The target was an ATP-binding protein from Siccibacter.

Target sequence: MSDTLHPHRMTLPSDLNSLSPLGMALRDYVAPLGVAESWIYPLDLALCEAAANVILHGYPTRRDASFEVVFSQQHNAVSVTLVDNGIPIPADKIPPAEPEETLPLDAVMIDGRGLYLIYRCVDEVRYWQSEQGNHLMLTRRLPP

Starting minibinder: DEDEEKVEEVLKKLRKYGKDRLSPEFIEVFEKLARENPKMKSRVKNLGELGITDPSVFLSAIRIIFLRFLSDNQ

Folding the sequences together gives this model.
């Protein structure tokens, strides 16, 4: 019915040097859609925050770990899913969709920091666990 | 130019929100990078366009932009 981008999967080392290639991969994936940087940047920022959380909190002592990234397009949205086998995000650190008050930086830095950033930047966040690992999916609707 | 004005608006927020949370040395390094490095300048401009008003969320974004810069230079 409509032409959508085929899913693309990649694996990156669980270290902060992966943040640059991650941002490039996102832009390569969405390039055929012709979206502006103003659309890409919030998704890129959220993706970078999500990946930093996996790297810093999912594998705190393992230097040989990796995580997977799945780019996909569904209908009028782009989704990016991070898949890891590290320590899961605790359920009480997944914020409600509309936080009631400003959070201090120290409270955000370790115990759920950046999840509020992610919610501010994308339209949907989903988190689940399966036999393949922890899944964090970020979805941003395409412009009209 | 217009990009430099947008960057300066963000850097004012950084000083306002960061003065009691971040070291002065980090702020000075970040400001230098935001003014002189083309990729950093672009990312800081784009952050400004998001209109983030929560200080903690804003400072989290600053951290991520800096981490991305470090990754770019590896």
């Amino acid at each position: 019915m409509s032409d959508t981008l085929h899913p693309h999967r990649m694996t990156l080392p669980s270290d902060l040097n992966s943040l640059s290639p991650l941002g490039m991969a996102l832009r390569d994936y969405v390039a055929p859609l012709g979206v502006a940087e103003s659309w890409i940047y919030p998704l890129d920022l959220a993706l970078c925050e999500a990946a930093a959380n996996v790297i810093l909190h999912g594998y705190p002592t393992r230097r040989d770990a990796s995580f997977e990234v799945v780019f996909s397009q569904q209908h009028n949205a782009v989704s990016v899913t991070l898949v890891d086998n590290g320590i899961p995000i605790p359920a009480d650190k997944i914020p409600p969709a509309e936080p009631e008050e400003t959070l201090p930086l120290d409270a955000v830095m370790i115990d759920g920091r950046g999840l509020y950033l992610i919610y501010r930047c994308v339209d949907e966040v989903r988190y689940w666990q399966s036999e393949q690992g922890n899944h964090l999916m970020l979805t941003r609707r395409l412009p009209p | 130019d217009e990009d430099e004005e947008k960057v300066e608006e963000v850097l004012k927020k950084l000083r306002k929100y960061g003065k009691d949370r971040l070291s002065p040395e980090f702020i000075e390094v970040f400001e230098k990078l935001a003014r002189e490095n083309p990729k950093m300048k672009s990312r800081v401009k784009n952050l400004g366009e998001l209109g983030i008003t929560d200080p903690s969320v804003f400072l989290s974004a600053i951290r991520i932009i800096f981490l991305r810069f470090l990754s770019d230079n590896q």

All structures and outcomes were computed rather than measured, each effect coming from a comparison of predicted interfaces.

The predicted outcome of the first trial, Ser56Arg/Ile65Gln, was a large loss of binding. Both original residues sat in binder helix 4, Ser56 grazing the target around Leu105 and Val108, and Ile65 its Tyr41 and Leu45. The variant could not be placed reliably. Long polar side chains may have suited these nonpolar surfaces poorly, though neither substitution was tested alone.

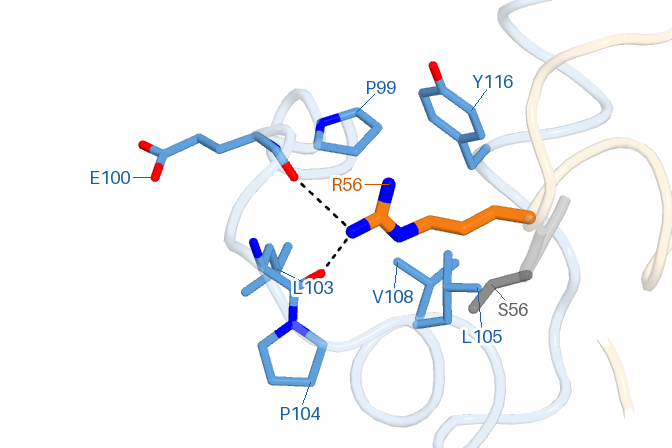
Ser56Arg, with the old side chain gray, the new one orange, and target residues including Leu103, Pro104, Leu105 and Val108 blue. Dashes in these pictures mark polar contacts in a single prediction; the text goes by what most predictions agree on, which may be fewer bonds.

Leu70Lys was a predicted gain for binding and was carried forward. Neither side chain at this helix 4 position made steady contact with the target, and binder Asp54 lost its packing against target Thr102. The contacts did not explain the gain.

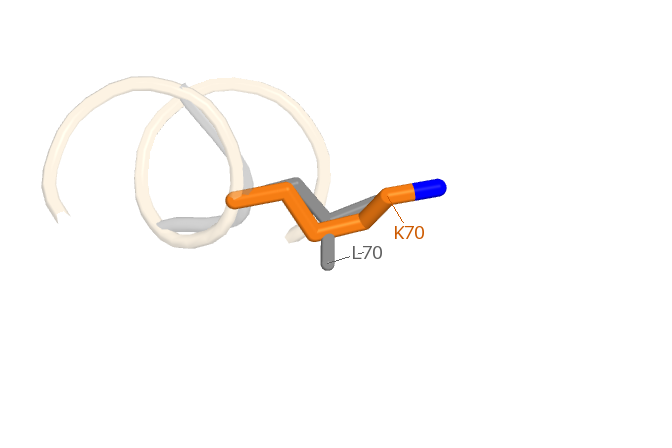
Leu70Lys, with no target residue near enough to draw.

In helix 3, Leu47Asp sharply lowered predicted binding. The leucine had only brushed target Tyr41, yet the variant had no dependable binding mode. A charge in place of a hydrophobic side chain may have disturbed the binder's own packing.

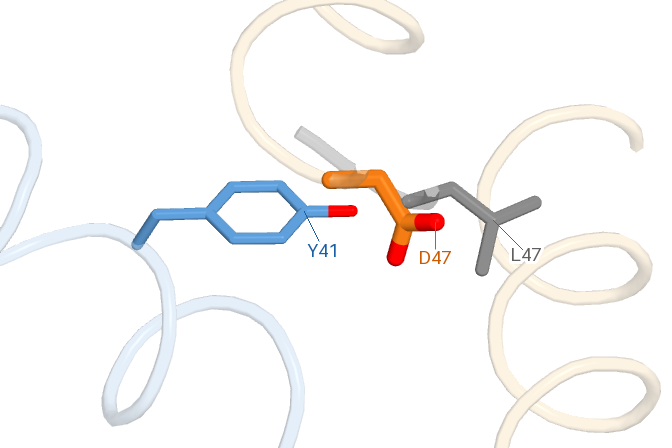
Leu47Asp beside target Tyr41.

The binder with Leu50Phe/Ile65Val was predicted to underperform the running best by far. Leu50, in helix 3, had rested on target Pro42 and formed a backbone hydrogen bond with target Arg120, while Ile65 made only glancing contact. No convincing complex emerged, so any crowding by the ring could not be separated from the effect of shortening residue 65.

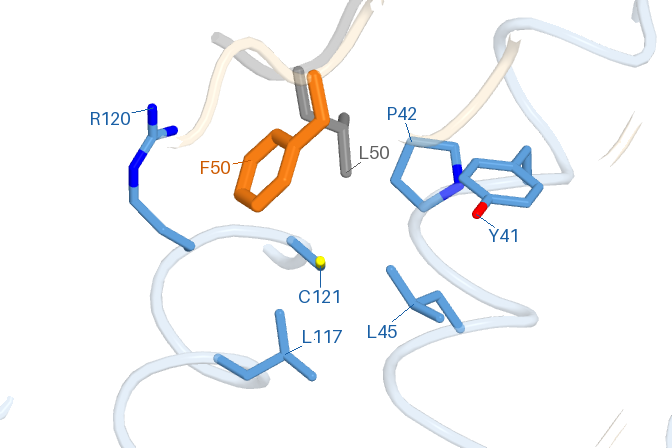
Leu50Phe laid onto the earlier design's pose, near target Tyr41, Pro42, Leu45 and Arg120.

The Asn46Gly variant, modelled with the target, was a stronger binder and became the running best. Asn46, in helix 3, had leaned on target Tyr41, which glycine scarcely reached. Removing the side chain may have let the helix settle more comfortably against the ring, despite glycine's usual cost to helix stability.

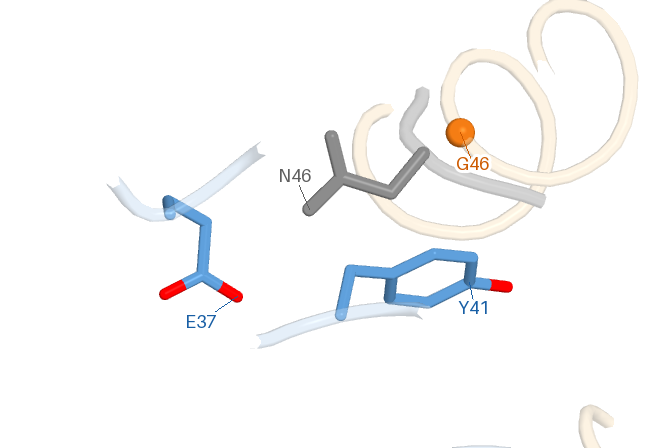
Asn46Gly with target Glu37 and Tyr41.

The computed outcome of Ile64Leu was a large loss of binding. Both isomers lay against target Leu45, Cys48 and Glu49 from helix 4, so the partners alone gave no explanation. Leucine branches one carbon farther from the backbone, which suggested that this site was sensitive to shape.

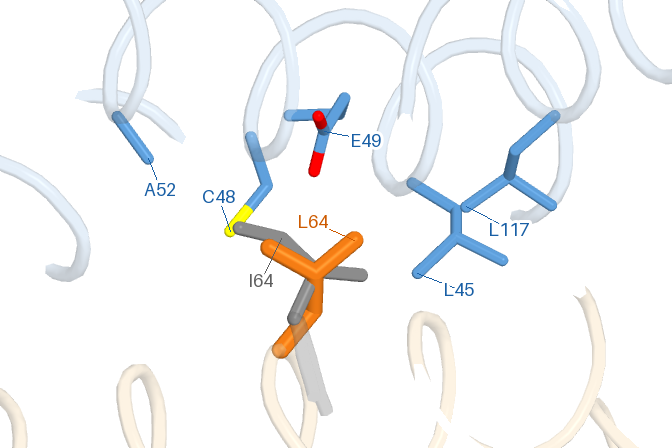
Ile64Leu among target Leu45, Cys48, Glu49, Ala52 and Leu117.

Ser23Asn was binding-neutral in the prediction and was not kept. The serine, in a binder loop, had skimmed target Thr102, and asparagine found no lasting partner. That faint contact apparently mattered little.

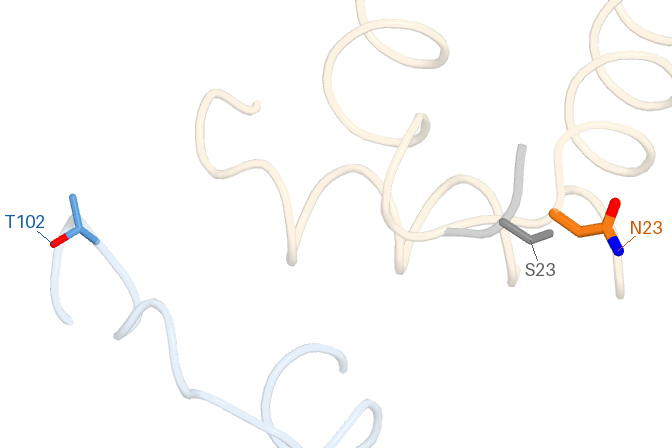
Ser23Asn near target Thr102.

Back in helix 4, Arg63Tyr lowered predicted binding. Arginine had packed against target Leu105 and Val108; tyrosine kept the former and traded the latter for Met109. Binder Leu67 gained contact with target Leu16, but binder Leu50 lost its hydrogen bond to target Arg120, and binder Ser56 its contact with target Arg113. Accommodating a rigid ring may have shifted the binder.

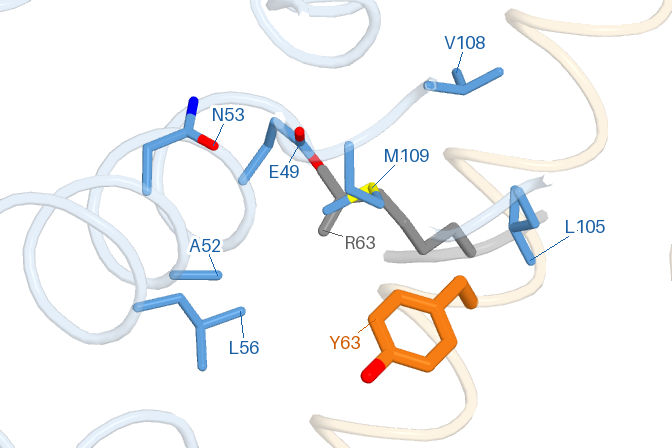
Arg63Tyr with target residues including Glu49, Leu105, Val108 and Met109.

The binder with Arg63Phe/Phe66Val fell far short of the running best in predicted binding. Phe63 met target Met109 instead of Leu105 and Val108, and Val66 gave up a light touch on target Leu105. Binder Ser56 again parted from target Arg113. This was consistent with a ring being unwelcome at position 63, although Phe66Val may have shared the blame.

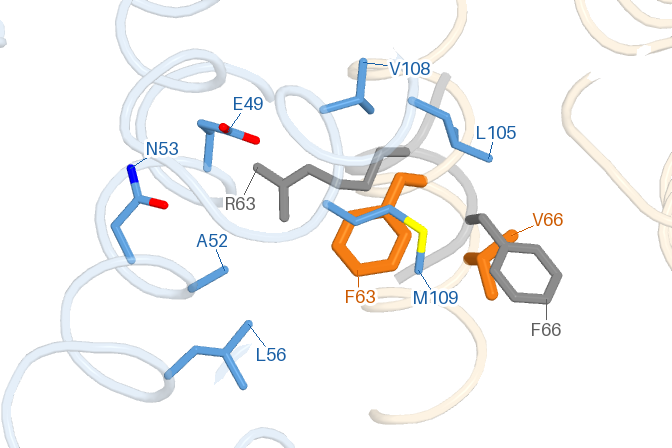
Arg63Phe/Phe66Val with target residues including Leu105, Val108 and Met109.

Modelled in the complex, the Ile64Gln variant appeared a much weaker binder. Glutamine retained the contacts with target Leu45, Cys48 and Glu49 and even hydrogen-bonded to the glutamate, while the bond from binder Leu50 to target Arg120 disappeared. Together with Ile64Leu, this implied a preference for isoleucine's particular nonpolar shape, which a new hydrogen bond could not replace.

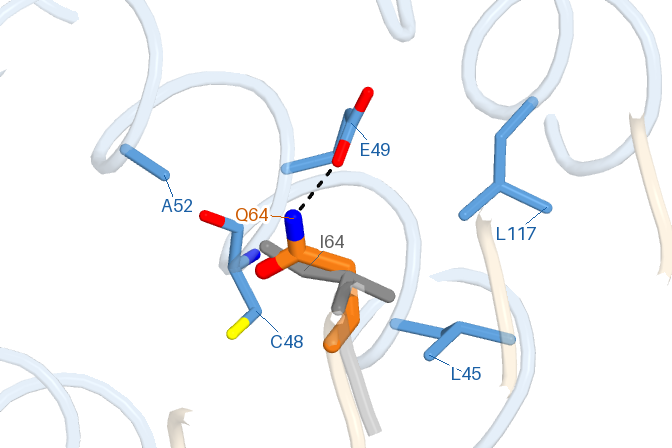
Ile64Gln among target Leu45, Cys48, Glu49, Ala52 and Leu117.

The predicted outcome of Val57Thr/Arg63Pro was a gain in binding, and both helix 4 substitutions were kept. Threonine, similar to valine in shape, preserved the packing against target Tyr116 and Leu117. Proline relinquished arginine's contacts, and binder Leu67 reached target Leu16. Proline often bends a helix and might have adjusted the fit, but neither substitution could be credited alone.

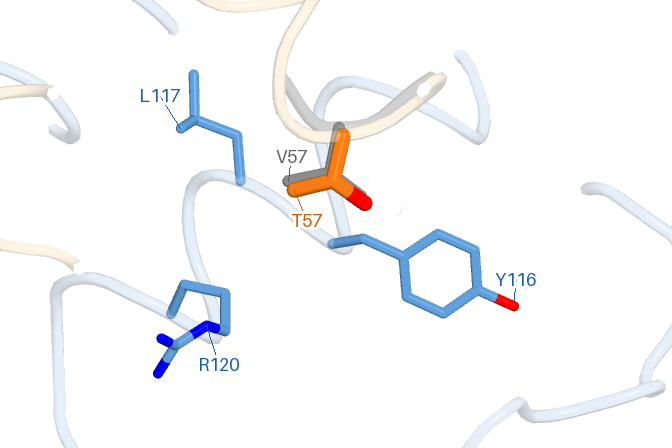
Val57Thr with target Tyr116, Leu117 and Arg120.

Asp54Glu/Arg68Lys was a large predicted loss for binding. Glu54, in a loop, gained a salt bridge to target Arg120. In helix 4, Lys68 kept arginine's salt bridge to target Asp44 and contact with Cys48, but no longer reached target Leu19. Although new contacts formed elsewhere, binder Arg43 stopped packing against target Tyr41, and binder Ser71 lost its hydrogen bond to target Leu16. Arginine's broad guanidinium group may have supplied more than charge, though the paired substitution left this uncertain.

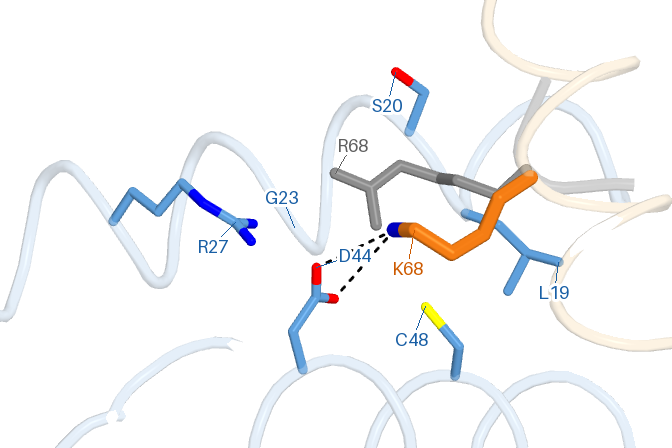
Arg68Lys with target residues including Leu19, Arg27, Asp44 and Cys48.

In the next trial, Asn37Asp lowered computed binding. This loop position held no steady target contact in either form. Among other shifts, binder Arg43 paired with target Asp44 but approached the like-charged target Arg27, while binder Leu50 lost its bond to target Arg120 and binder Thr57 left target Leu117. The effect was presumably indirect.

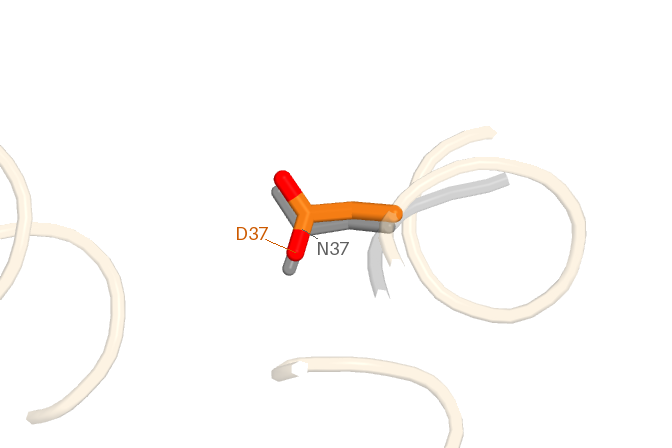
Asn37Asp, with no target residue within drawing range.

The binder with Pro55Lys roughly matched the running best in predicted binding and was not adopted. Neither residue, early in helix 4, engaged the target. Contacts with target Arg120 and Leu117 lapsed as in the preceding trial, while others formed with its Tyr41 and Asp44, so such rearrangements alone were a poor guide to outcome.

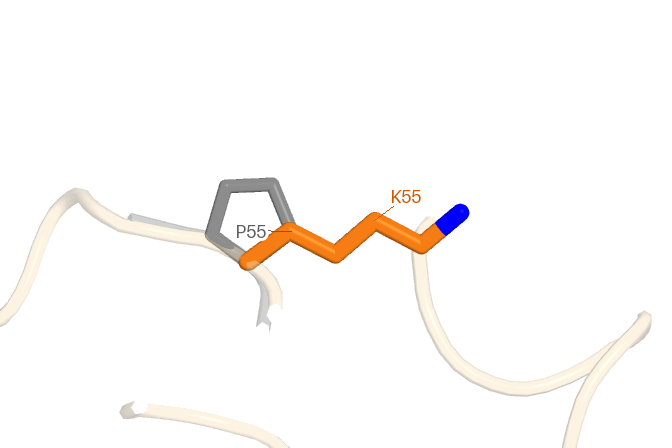
Pro55Lys, with the old binder laid onto the new pose and no target residue close enough to show.

The Ser71His variant, as modelled, was a far weaker binder. From helix 4, serine had hydrogen-bonded to the backbone of target Leu16, Asn17 and Ser20 while nestling against Leu19. With histidine the binder had no reliable placement, probably because the ring could not fit so close to the target's main chain.

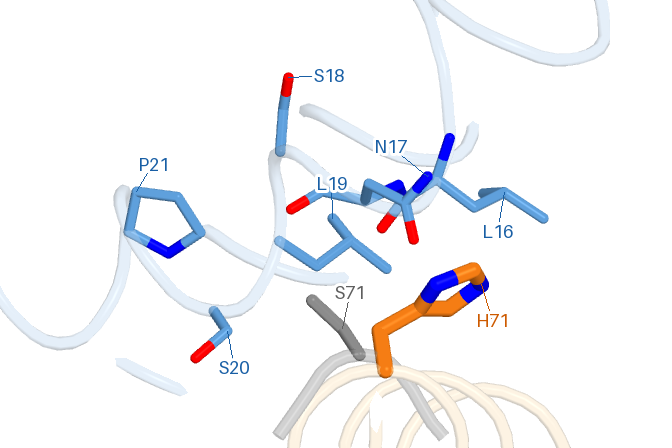
Ser71His beside the target segment from Leu16 to Pro21.

The computed outcome of Ser71Lys was likewise a large loss of binding, with no trustworthy pose. Lysine is flexible and can donate hydrogen bonds, so its failure to replace serine against the target backbone strengthened the inference that small size mattered here.

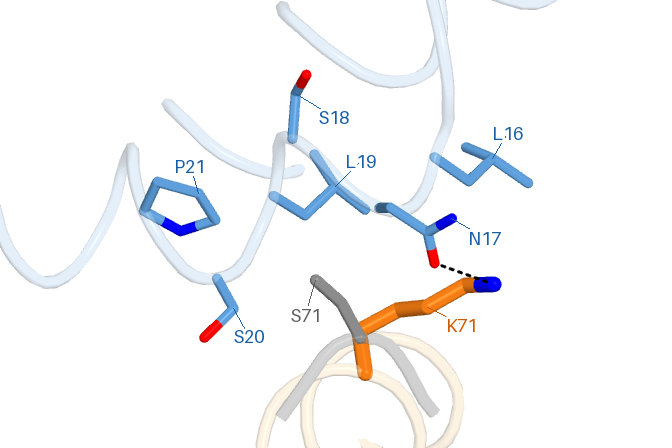
Ser71Lys beside the target segment from Leu16 to Pro21.

Ile52Val was a large loss for predicted binding. The loop isoleucine had lightly touched target Leu117 and Arg120, whereas the shorter valine held neither. Binder Leu50 lost its bond to target Arg120, and binder Arg43 moved off target Tyr41 toward Asp44 and Arg27. The extra carbon may have helped to seat this loop.

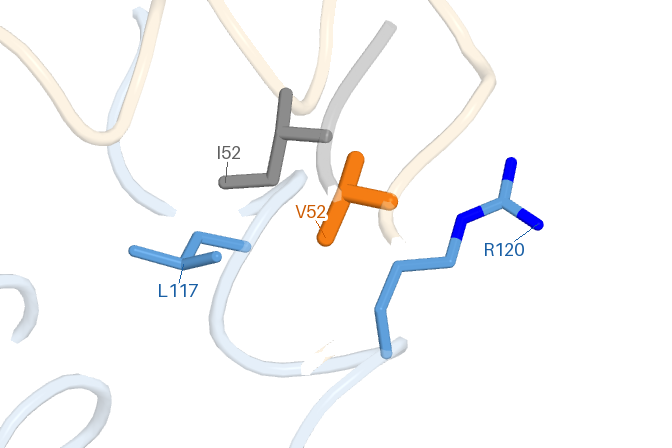
Ile52Val with target Leu117 and Arg120.

The binder with Phe69Tyr was predicted to outbind the running best and replaced it. Neither ring, on helix 4, made sustained contact with the target, and binder Arg68 ceased to pack against target Cys48. The contacts left the benefit of the added hydroxyl unexplained.

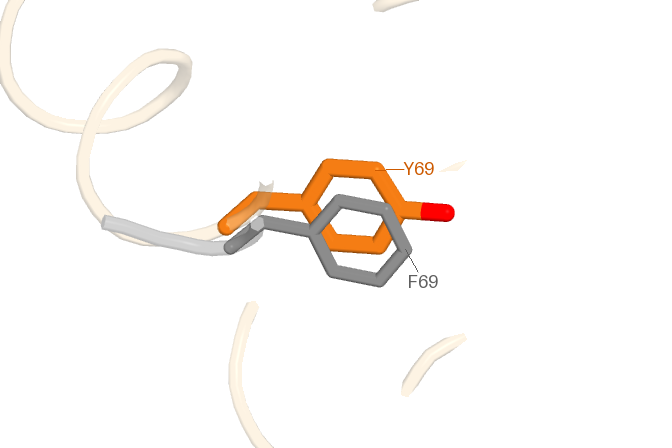
Phe69Tyr, with no target residue near enough to appear.

The best design overall carried Asn46Gly/Val57Thr/Arg63Pro/Phe69Tyr/Leu70Lys. Its interface was modelled with confidence, and its predicted binding was far better than that of the starting design.

Final sequence: DEDEEKVEEVLKKLRKYGKDRLSPEFIEVFEKLARENPKMKSRVKGLGELGITDPSTFLSAIPIIFLRYKSDNQ

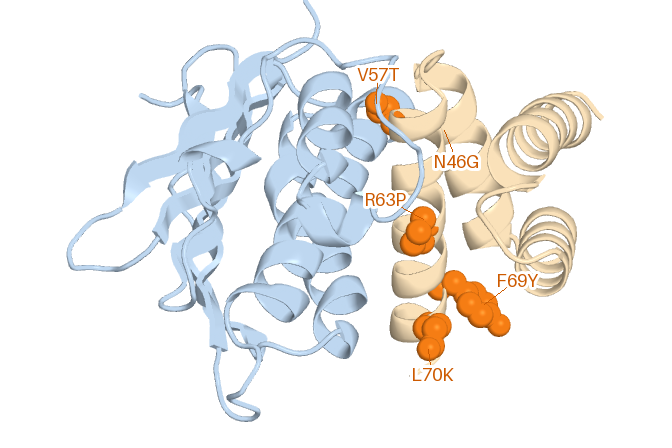
The whole final complex, with the target pale blue, the binder pale orange and the side chains that differ from the start as orange spheres.

The predictions favored an interface carried mainly by binder helix 4. It called for isoleucine at 64 against target Leu45, Cys48 and Glu49, a small hydrogen-bonding serine at 71 against the backbone of target Leu16, Asn17 and Ser20, and probably arginine at 68 to span target Asp44 and Leu19. Compact binder residues, Thr57 and the untested Ala61, covered the target's Tyr116 and Leu117 patch. Binder Leu67, Asp72 and Gln74, also untested, met target Leu16, Ser20 and Asn17 respectively. From helix 3 and the following loop, the favored arrangement placed Arg43 against target Tyr41 with glycine nearby at 46, and the aliphatic Leu50 and Ile52 against target Pro42 and Arg120. Away from direct contact, tyrosine at 69 and lysine at 70 were preferred.

The predictions argued against bulky residues at binder position 71, aspartate at 37 or 47, a shorter side chain at 52, and aromatic rings at 63, where proline ultimately rested on target Met109. Even conservative replacements of binder Ile52 and Ile64 were costly, and an added hydrogen bond or salt bridge was no assurance of better predicted binding.